# A minibinder at the surface of a fungal VSG domain protein

The starting design was a 68-residue minibinder that lay with its second and third helices against a trypanosomal VSG domain containing protein from Sordariomycetes.

Target sequence: MSVSAASIRRQAKDGADFGKCTPTMDFKLGRPGRKATEGTFLPTDKLVAGGQQDALNPNIITNEICNQLTNVCDANEAAKTKCQQAKAKVAAAGVKDASAATIFNSALGF

Starting binder: MKFPKKYTFKELEKLAKEMKKNGLEKPGKNFLKILDEISKSGEDSEEDLQALYNQMINDMKRNGLIKE

From helix 2, the binder's Ile34 rested on target Asn59 and Asn63, while its Glu37 and the loop residue Glu43 paired with target Lys96. Along helix 3, binder Asp48 hydrogen-bonded to the backbone of a target loop at Leu56 and Asn57. Binder Ala51 and Asn54 met target Gln53, binder Gln55 lay among target Gln52, Ile60, Asn63 and Glu64, and binder Arg62 reached target Asn71.

Every structure and binding outcome here came from computation, not experiment. Mutations refer to the binder, and each mutant was compared with its parent, the best design up to that point.

## Helix 2 and the neighbouring target loop

The first mutant combined I34N, at the contact with target Asn59 and Asn63, and E43D, at a salt bridge to target Lys96. It was predicted to diminish binding sharply. The new asparagine hydrogen-bonded to target Asn63 and the aspartate kept the bridge, but binder Glu37 lost its links to target Asn57 and Lys96. A polar bond may have been a poor exchange for nonpolar packing.

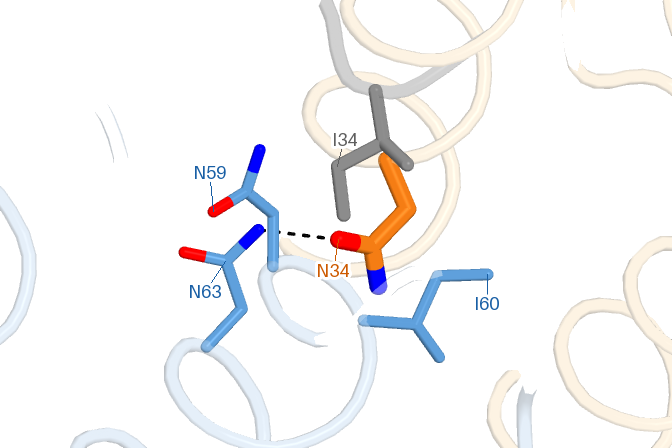
I34N beside target Asn59, Ile60 and Asn63, with the old binder laid onto the new pose, the old side chain gray, the new one orange and target residues blue. Throughout, dashed lines are the polar contacts of just the one model drawn; the text follows the consensus of the predictions, so the two can differ.

F31N, E37K, E47R and D48P came together. Binder Phe31 had grazed target Asn63, and binder Glu47 target Arg34 and Gln53, while the binder's Glu37 and Asp48 held target Lys96 and the loop backbone, respectively. Predicted binding was greatly diminished, and no reliable pose emerged. Proline cannot make aspartate's side-chain hydrogen bonds, and both charge reversals plausibly faced positive target residues.

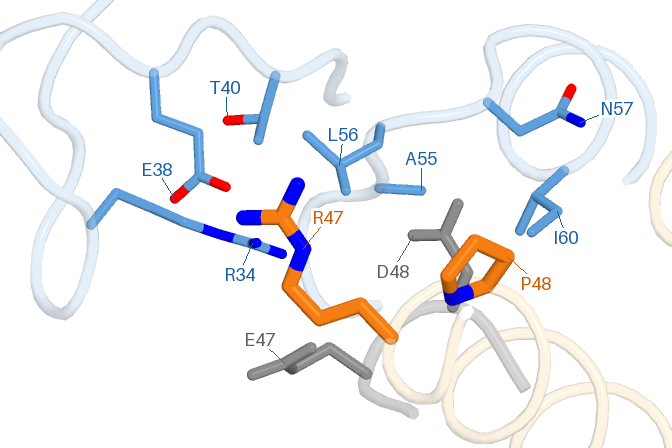
D48P and E47R on the parent's pose, near target Arg34, Leu56, Asn57 and Ile60.

I34V shortened the side chain resting on target Asn59 and Asn63, and I38M replaced one that only brushed target Asn57. The pair was predicted to boost binding and became the parent. Valine preserved the existing contacts, while methionine reached target Ile60. That added nonpolar contact was a likely contributor, although neither mutation was tested alone.

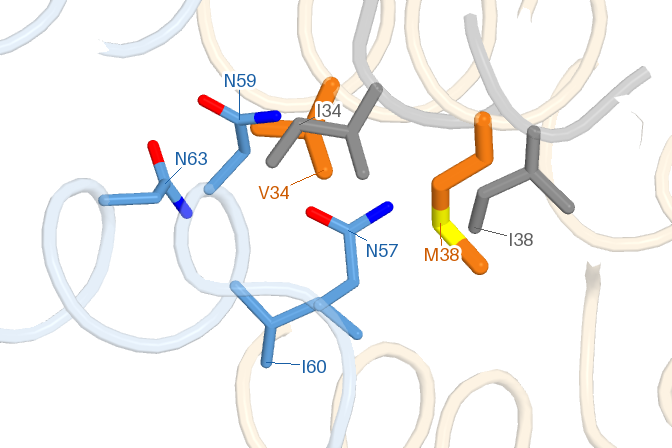
I34V and I38M with target Asn57, Asn59, Ile60 and Asn63.

## The two helices around target Ile60

The next mutant carried F31Q, M38Q, D48L and Q55H. Binder Phe31 had skimmed target Asn63 and Asn67, and the other three residues all touched target Ile60, with the aspartate also bonding to the loop and the glutamine to target Gln52 and Asn63. These changes were predicted to diminish binding severely. The binder could not be placed with confidence, perhaps because both nonpolar packing and the backbone-binding carboxylate were gone.

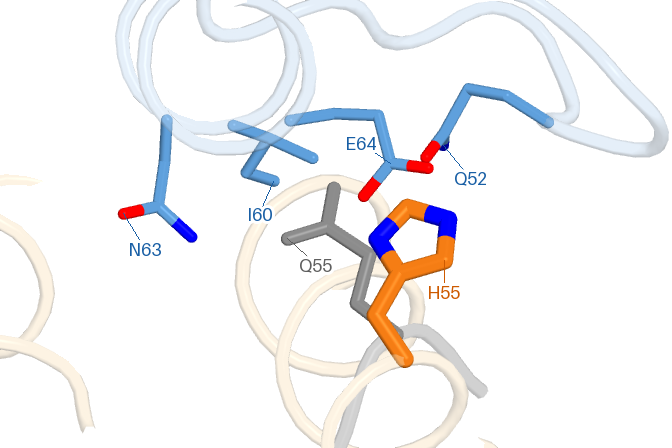
Q55H on the parent's pose, among target Gln52, Ile60, Asn63 and Glu64.

E47A removed a carboxylate that now paired with target Arg34, and L52K replaced a leucine lightly touching target Ile60 and Asn63. Modelled binding was much diminished, leaving no dependable pose. Besides sacrificing the salt bridge, the mutant may have forced a charge into a sheltered space, where shedding water is costly.

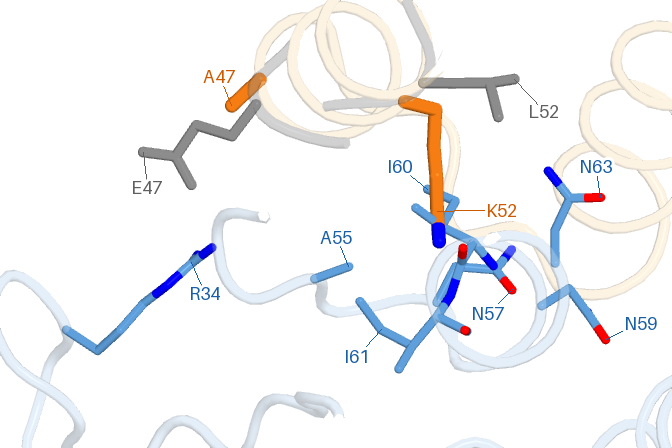
E47A and L52K on the parent's pose, with target Arg34, Ile60 and Asn63.

F31S, E37N, M38N and E43Y altered helix 2 and the following loop. In this parent, binder Glu37 and Met38 lay against target Asn59 and Ile60, while binder Phe31 and Glu43 made only glancing contacts. The set was predicted to diminish binding greatly. Its placement was uncertain, but exchanging two hydrophobic residues for small polar ones could have weakened both the fold and the interface.

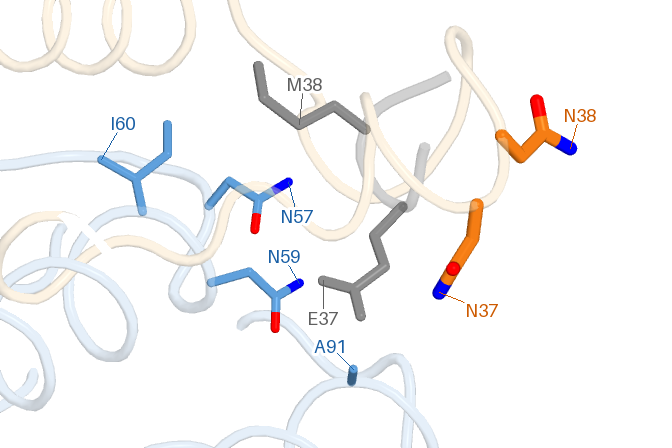
E37N and M38N on the parent's pose, near target Asn57, Asn59 and Ile60.

Q55N took one methylene from a residue that hydrogen-bonded to target Gln52, Asn63 and the Ile60 backbone and leaned on Glu64. This lone mutation was predicted to boost binding and was carried forward. Asparagine kept the bond to target Gln52 and the contact with Glu64, but gave up the other bonds, and binder Glu47 lost its salt bridge. The contacts did not explain the gain; possibly the shorter amide fitted with less strain.

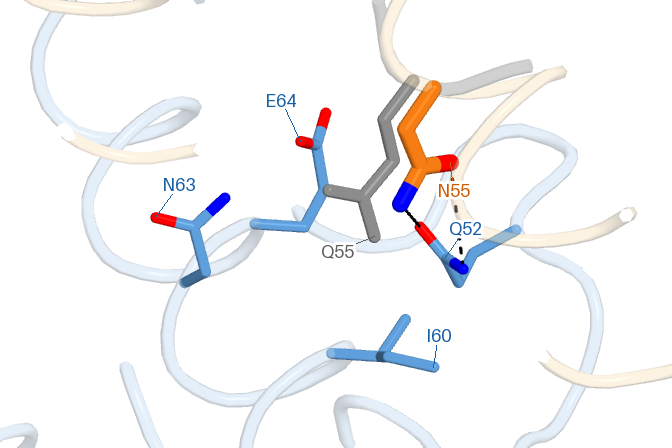
Q55N with target Gln52, Ile60, Asn63 and Glu64.

F31N and D48L were then paired, replacing a ring at the fringe of target Asn63 and Glu64 and the aspartate seated against target Ala55, Leu56 and Ile60. Predicted binding diminished steeply, with no trustworthy pose. Leucine resembles aspartate in shape but cannot accept hydrogen bonds from the loop backbone. That was a plausible cause, though losing the ring may also have mattered.

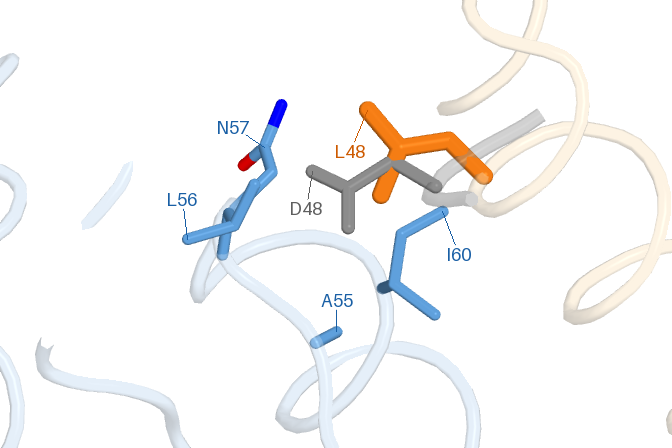
D48L beside target Ala55, Leu56, Asn57 and Ile60.

P27H changed a residue with no stable target contact, and V34H one nestled against target Asn59, Ile60 and Asn63. Together they were predicted to diminish binding markedly. The pose shifted: binder His27 found no partner, His34 engaged only target Asn63, and binder Glu43 took over Glu37's hydrogen bonds to target Asn57 and Asn59. Like asparagine earlier, histidine seemed a poor substitute for an aliphatic residue at position 34.

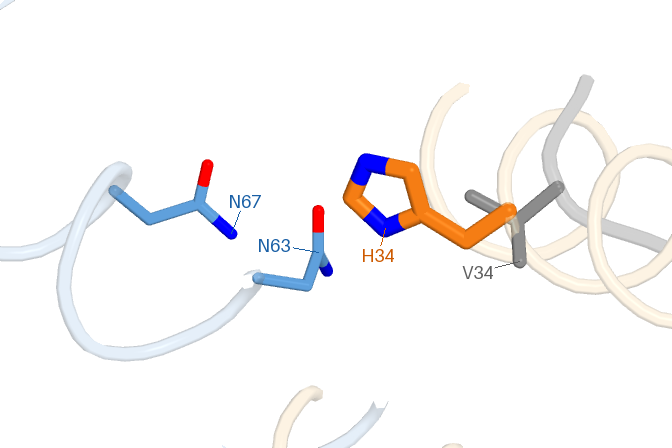
V34H near target Asn63 and Asn67, with the old binder laid onto the new pose.

E37H and M38Y replaced the glutamate linked to target Asn57, Asn59 and Lys96 and the methionine on target Ile60. The result was heavily diminished binding in the prediction. Histidine lay against target Asn59 and Ala91 without the polar bonds, and tyrosine merely grazed target Asn57. Apparently the rings could not reproduce what the flexible side chains had supplied.

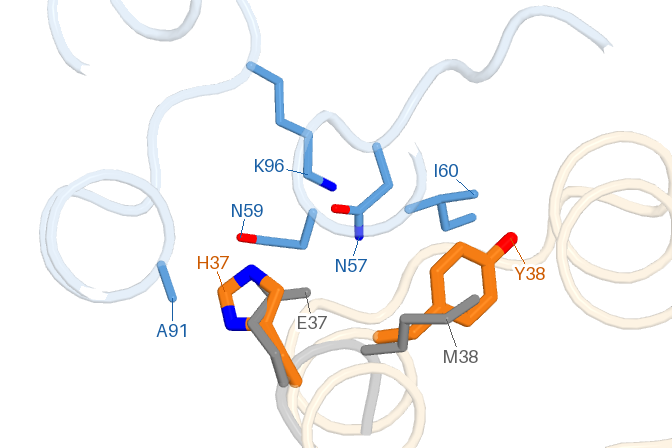
E37H and M38Y with target Asn57, Asn59, Ile60, Ala91 and Lys96.

## Along the target helix from Glu64 to Asn71

N58K put a positive charge where asparagine had lacked a consistent target partner. Predicted binding was essentially unchanged, so the parent was retained. The lysine formed a salt bridge with target Glu64, and binder Asp59 gained a hydrogen bond to target Asn71. These new polar pairs may only have repaid the cost of displacing water.

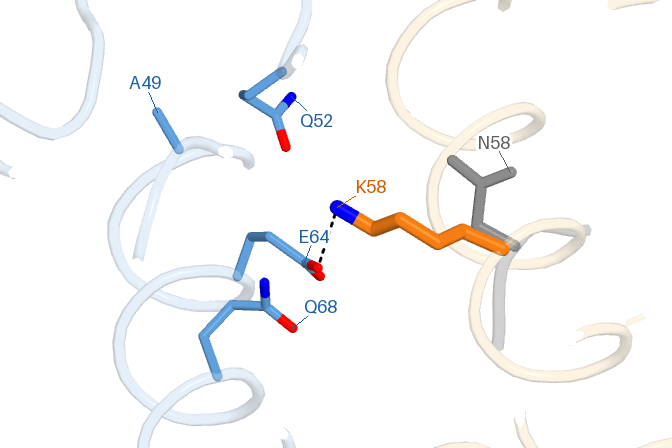
N58K near target Gln52, Glu64 and Gln68.

N55H altered the contact with target Gln52 and Glu64, while R62T removed an arginine that bonded to target Gln68 and lay on Asn71. This mutant was predicted to diminish binding strongly and gave no convincing pose. Histidine may have been too bulky for a site that preferred asparagine to glutamine, and threonine too short to reach the arginine's partners.

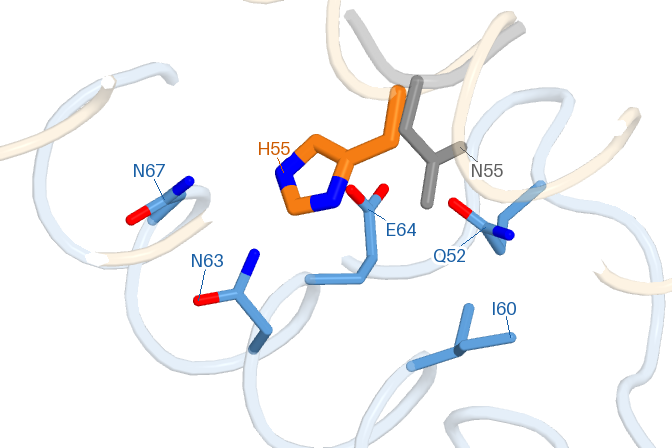
N55H among target Gln52, Ile60, Asn63, Glu64 and Asn67.

P27F, Q50K, N58K and R62H were introduced together. The binder's Pro27 and Asn58 had no lasting contacts, its Gln50 brushed target Gln53, and its Arg62 met target Gln68 and Asn71. Predicted binding was boosted, and all four passed into the parent. Phenylalanine settled on target Asn67 and Thr70, binder Lys58 packed and paired with target Glu64, and histidine stayed on target Asn71; binder Lys50 remained marginal. The binder's Asp59 and Asn63 also bonded to target Asn71. Since N58K alone had been neutral, the gain probably required other parts of this broader footprint.

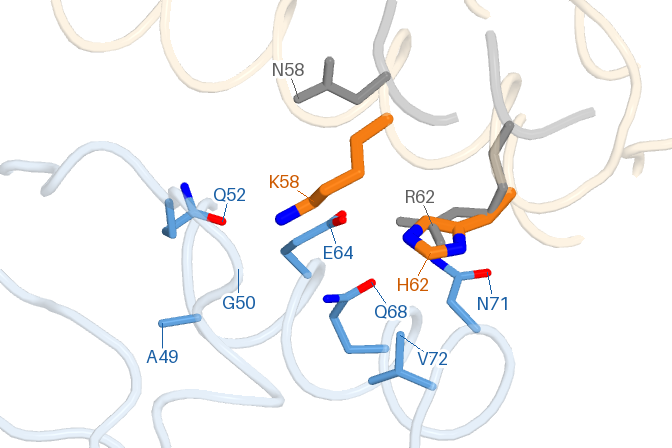
R62H and N58K with target Gln52, Glu64, Gln68 and Asn71.

K58F exchanged the lysine on target Glu64 for an aromatic residue. By itself it was predicted to diminish binding sharply. The ring found no regular partner, binder Phe27 left target Asn67 and Thr70, and binder Val34 lost target Ile60. Asparagine had been tolerated here without a salt bridge, so the damage may have reflected this wider loosening as well as the missing charge.

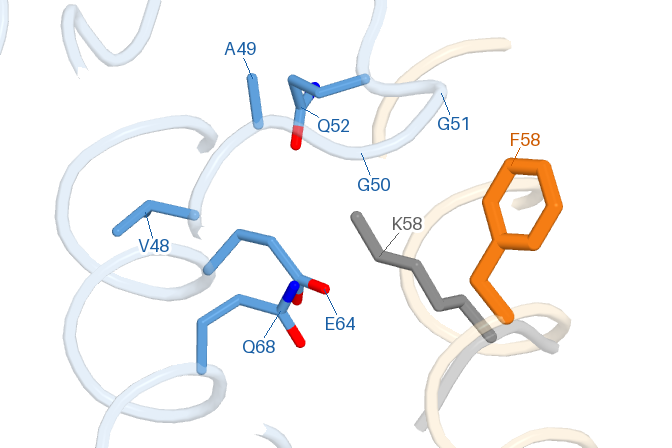
K58F near target Ala49, Gln52, Glu64 and Gln68.

N55D added a charge beside target Gln52 and Glu64, and D59P removed an aspartate that bonded to target Asn67 and Asn71 despite lying near Glu64. Computed binding was greatly diminished. The binder adopted a different pose, with its Asp55 at target Arg34 and the loop backbone, and its Pro59 on target Gln53. Repulsion from target Glu64 and a proline-distorted helix were both possible causes.

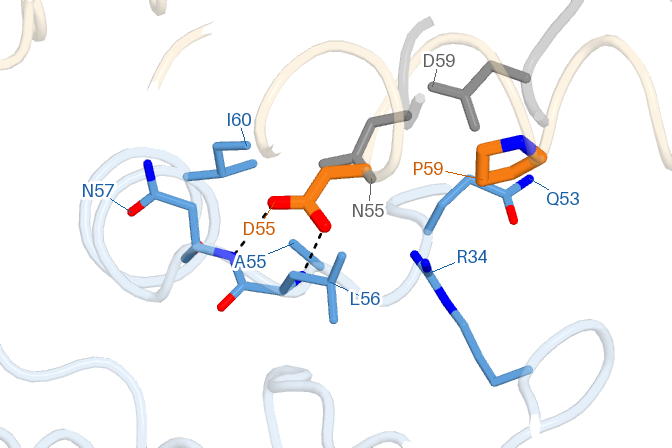
N55D and D59P near target Arg34, Gln53, Leu56 and Asn57, with the old binder laid onto the new pose.

D59T replaced the same aspartate, and H62N the histidine resting on target Asn71. The pair was predicted to diminish binding, though less drastically. Neither new residue held a target contact, and binder Lys58 lost its packing against target Glu64. Any relief of charge repulsion seemed to be outweighed by the lost contacts.

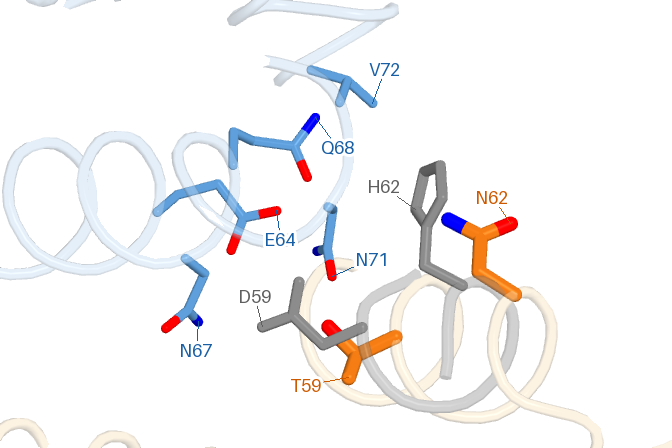
D59T and H62N with target Glu64, Asn67, Gln68 and Asn71.

## The whole interface

The best design carried P27F, I34V, I38M, Q50K, Q55N, N58K and R62H. It had a confidently modelled interface and was predicted to bind far better than the start.

Final binder: MKFPKKYTFKELEKLAKEMKKNGLEKFGKNFLKVLDEMSKSGEDSEEDLKALYNNMIKDMKHNGLIKE

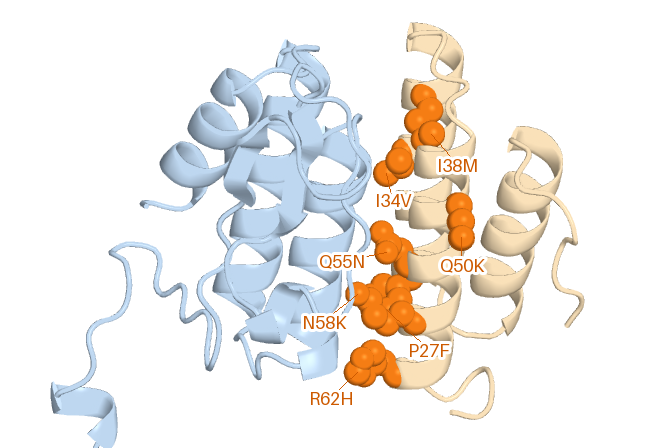
The final complex, with the target pale blue, the binder pale orange and side chains that differ from the start as orange spheres.

The predictions favored a nonpolar centre on target Ile60, formed by a small aliphatic residue at binder position 34, methionine at 38 and leucine at 52. Around it they favored binder carboxylates: Asp48 for the backbone of target Leu56 and Asn57, Glu37 for target Asn57, Asn59 and Lys96, and Glu47 for target Arg34. A short neutral amide at binder position 55 was the only gain traced to a single mutation. Along the target helix, the preferred binder combined Phe27, Lys58, Asp59 and His62.

The clearest thing to avoid was phenylalanine at binder position 58. Also disfavored, though only ever tested alongside other changes, were polar replacements at 31, 34, 38 and 52, loss of the carboxylates, histidine or aspartate at 55, and proline within helix 3.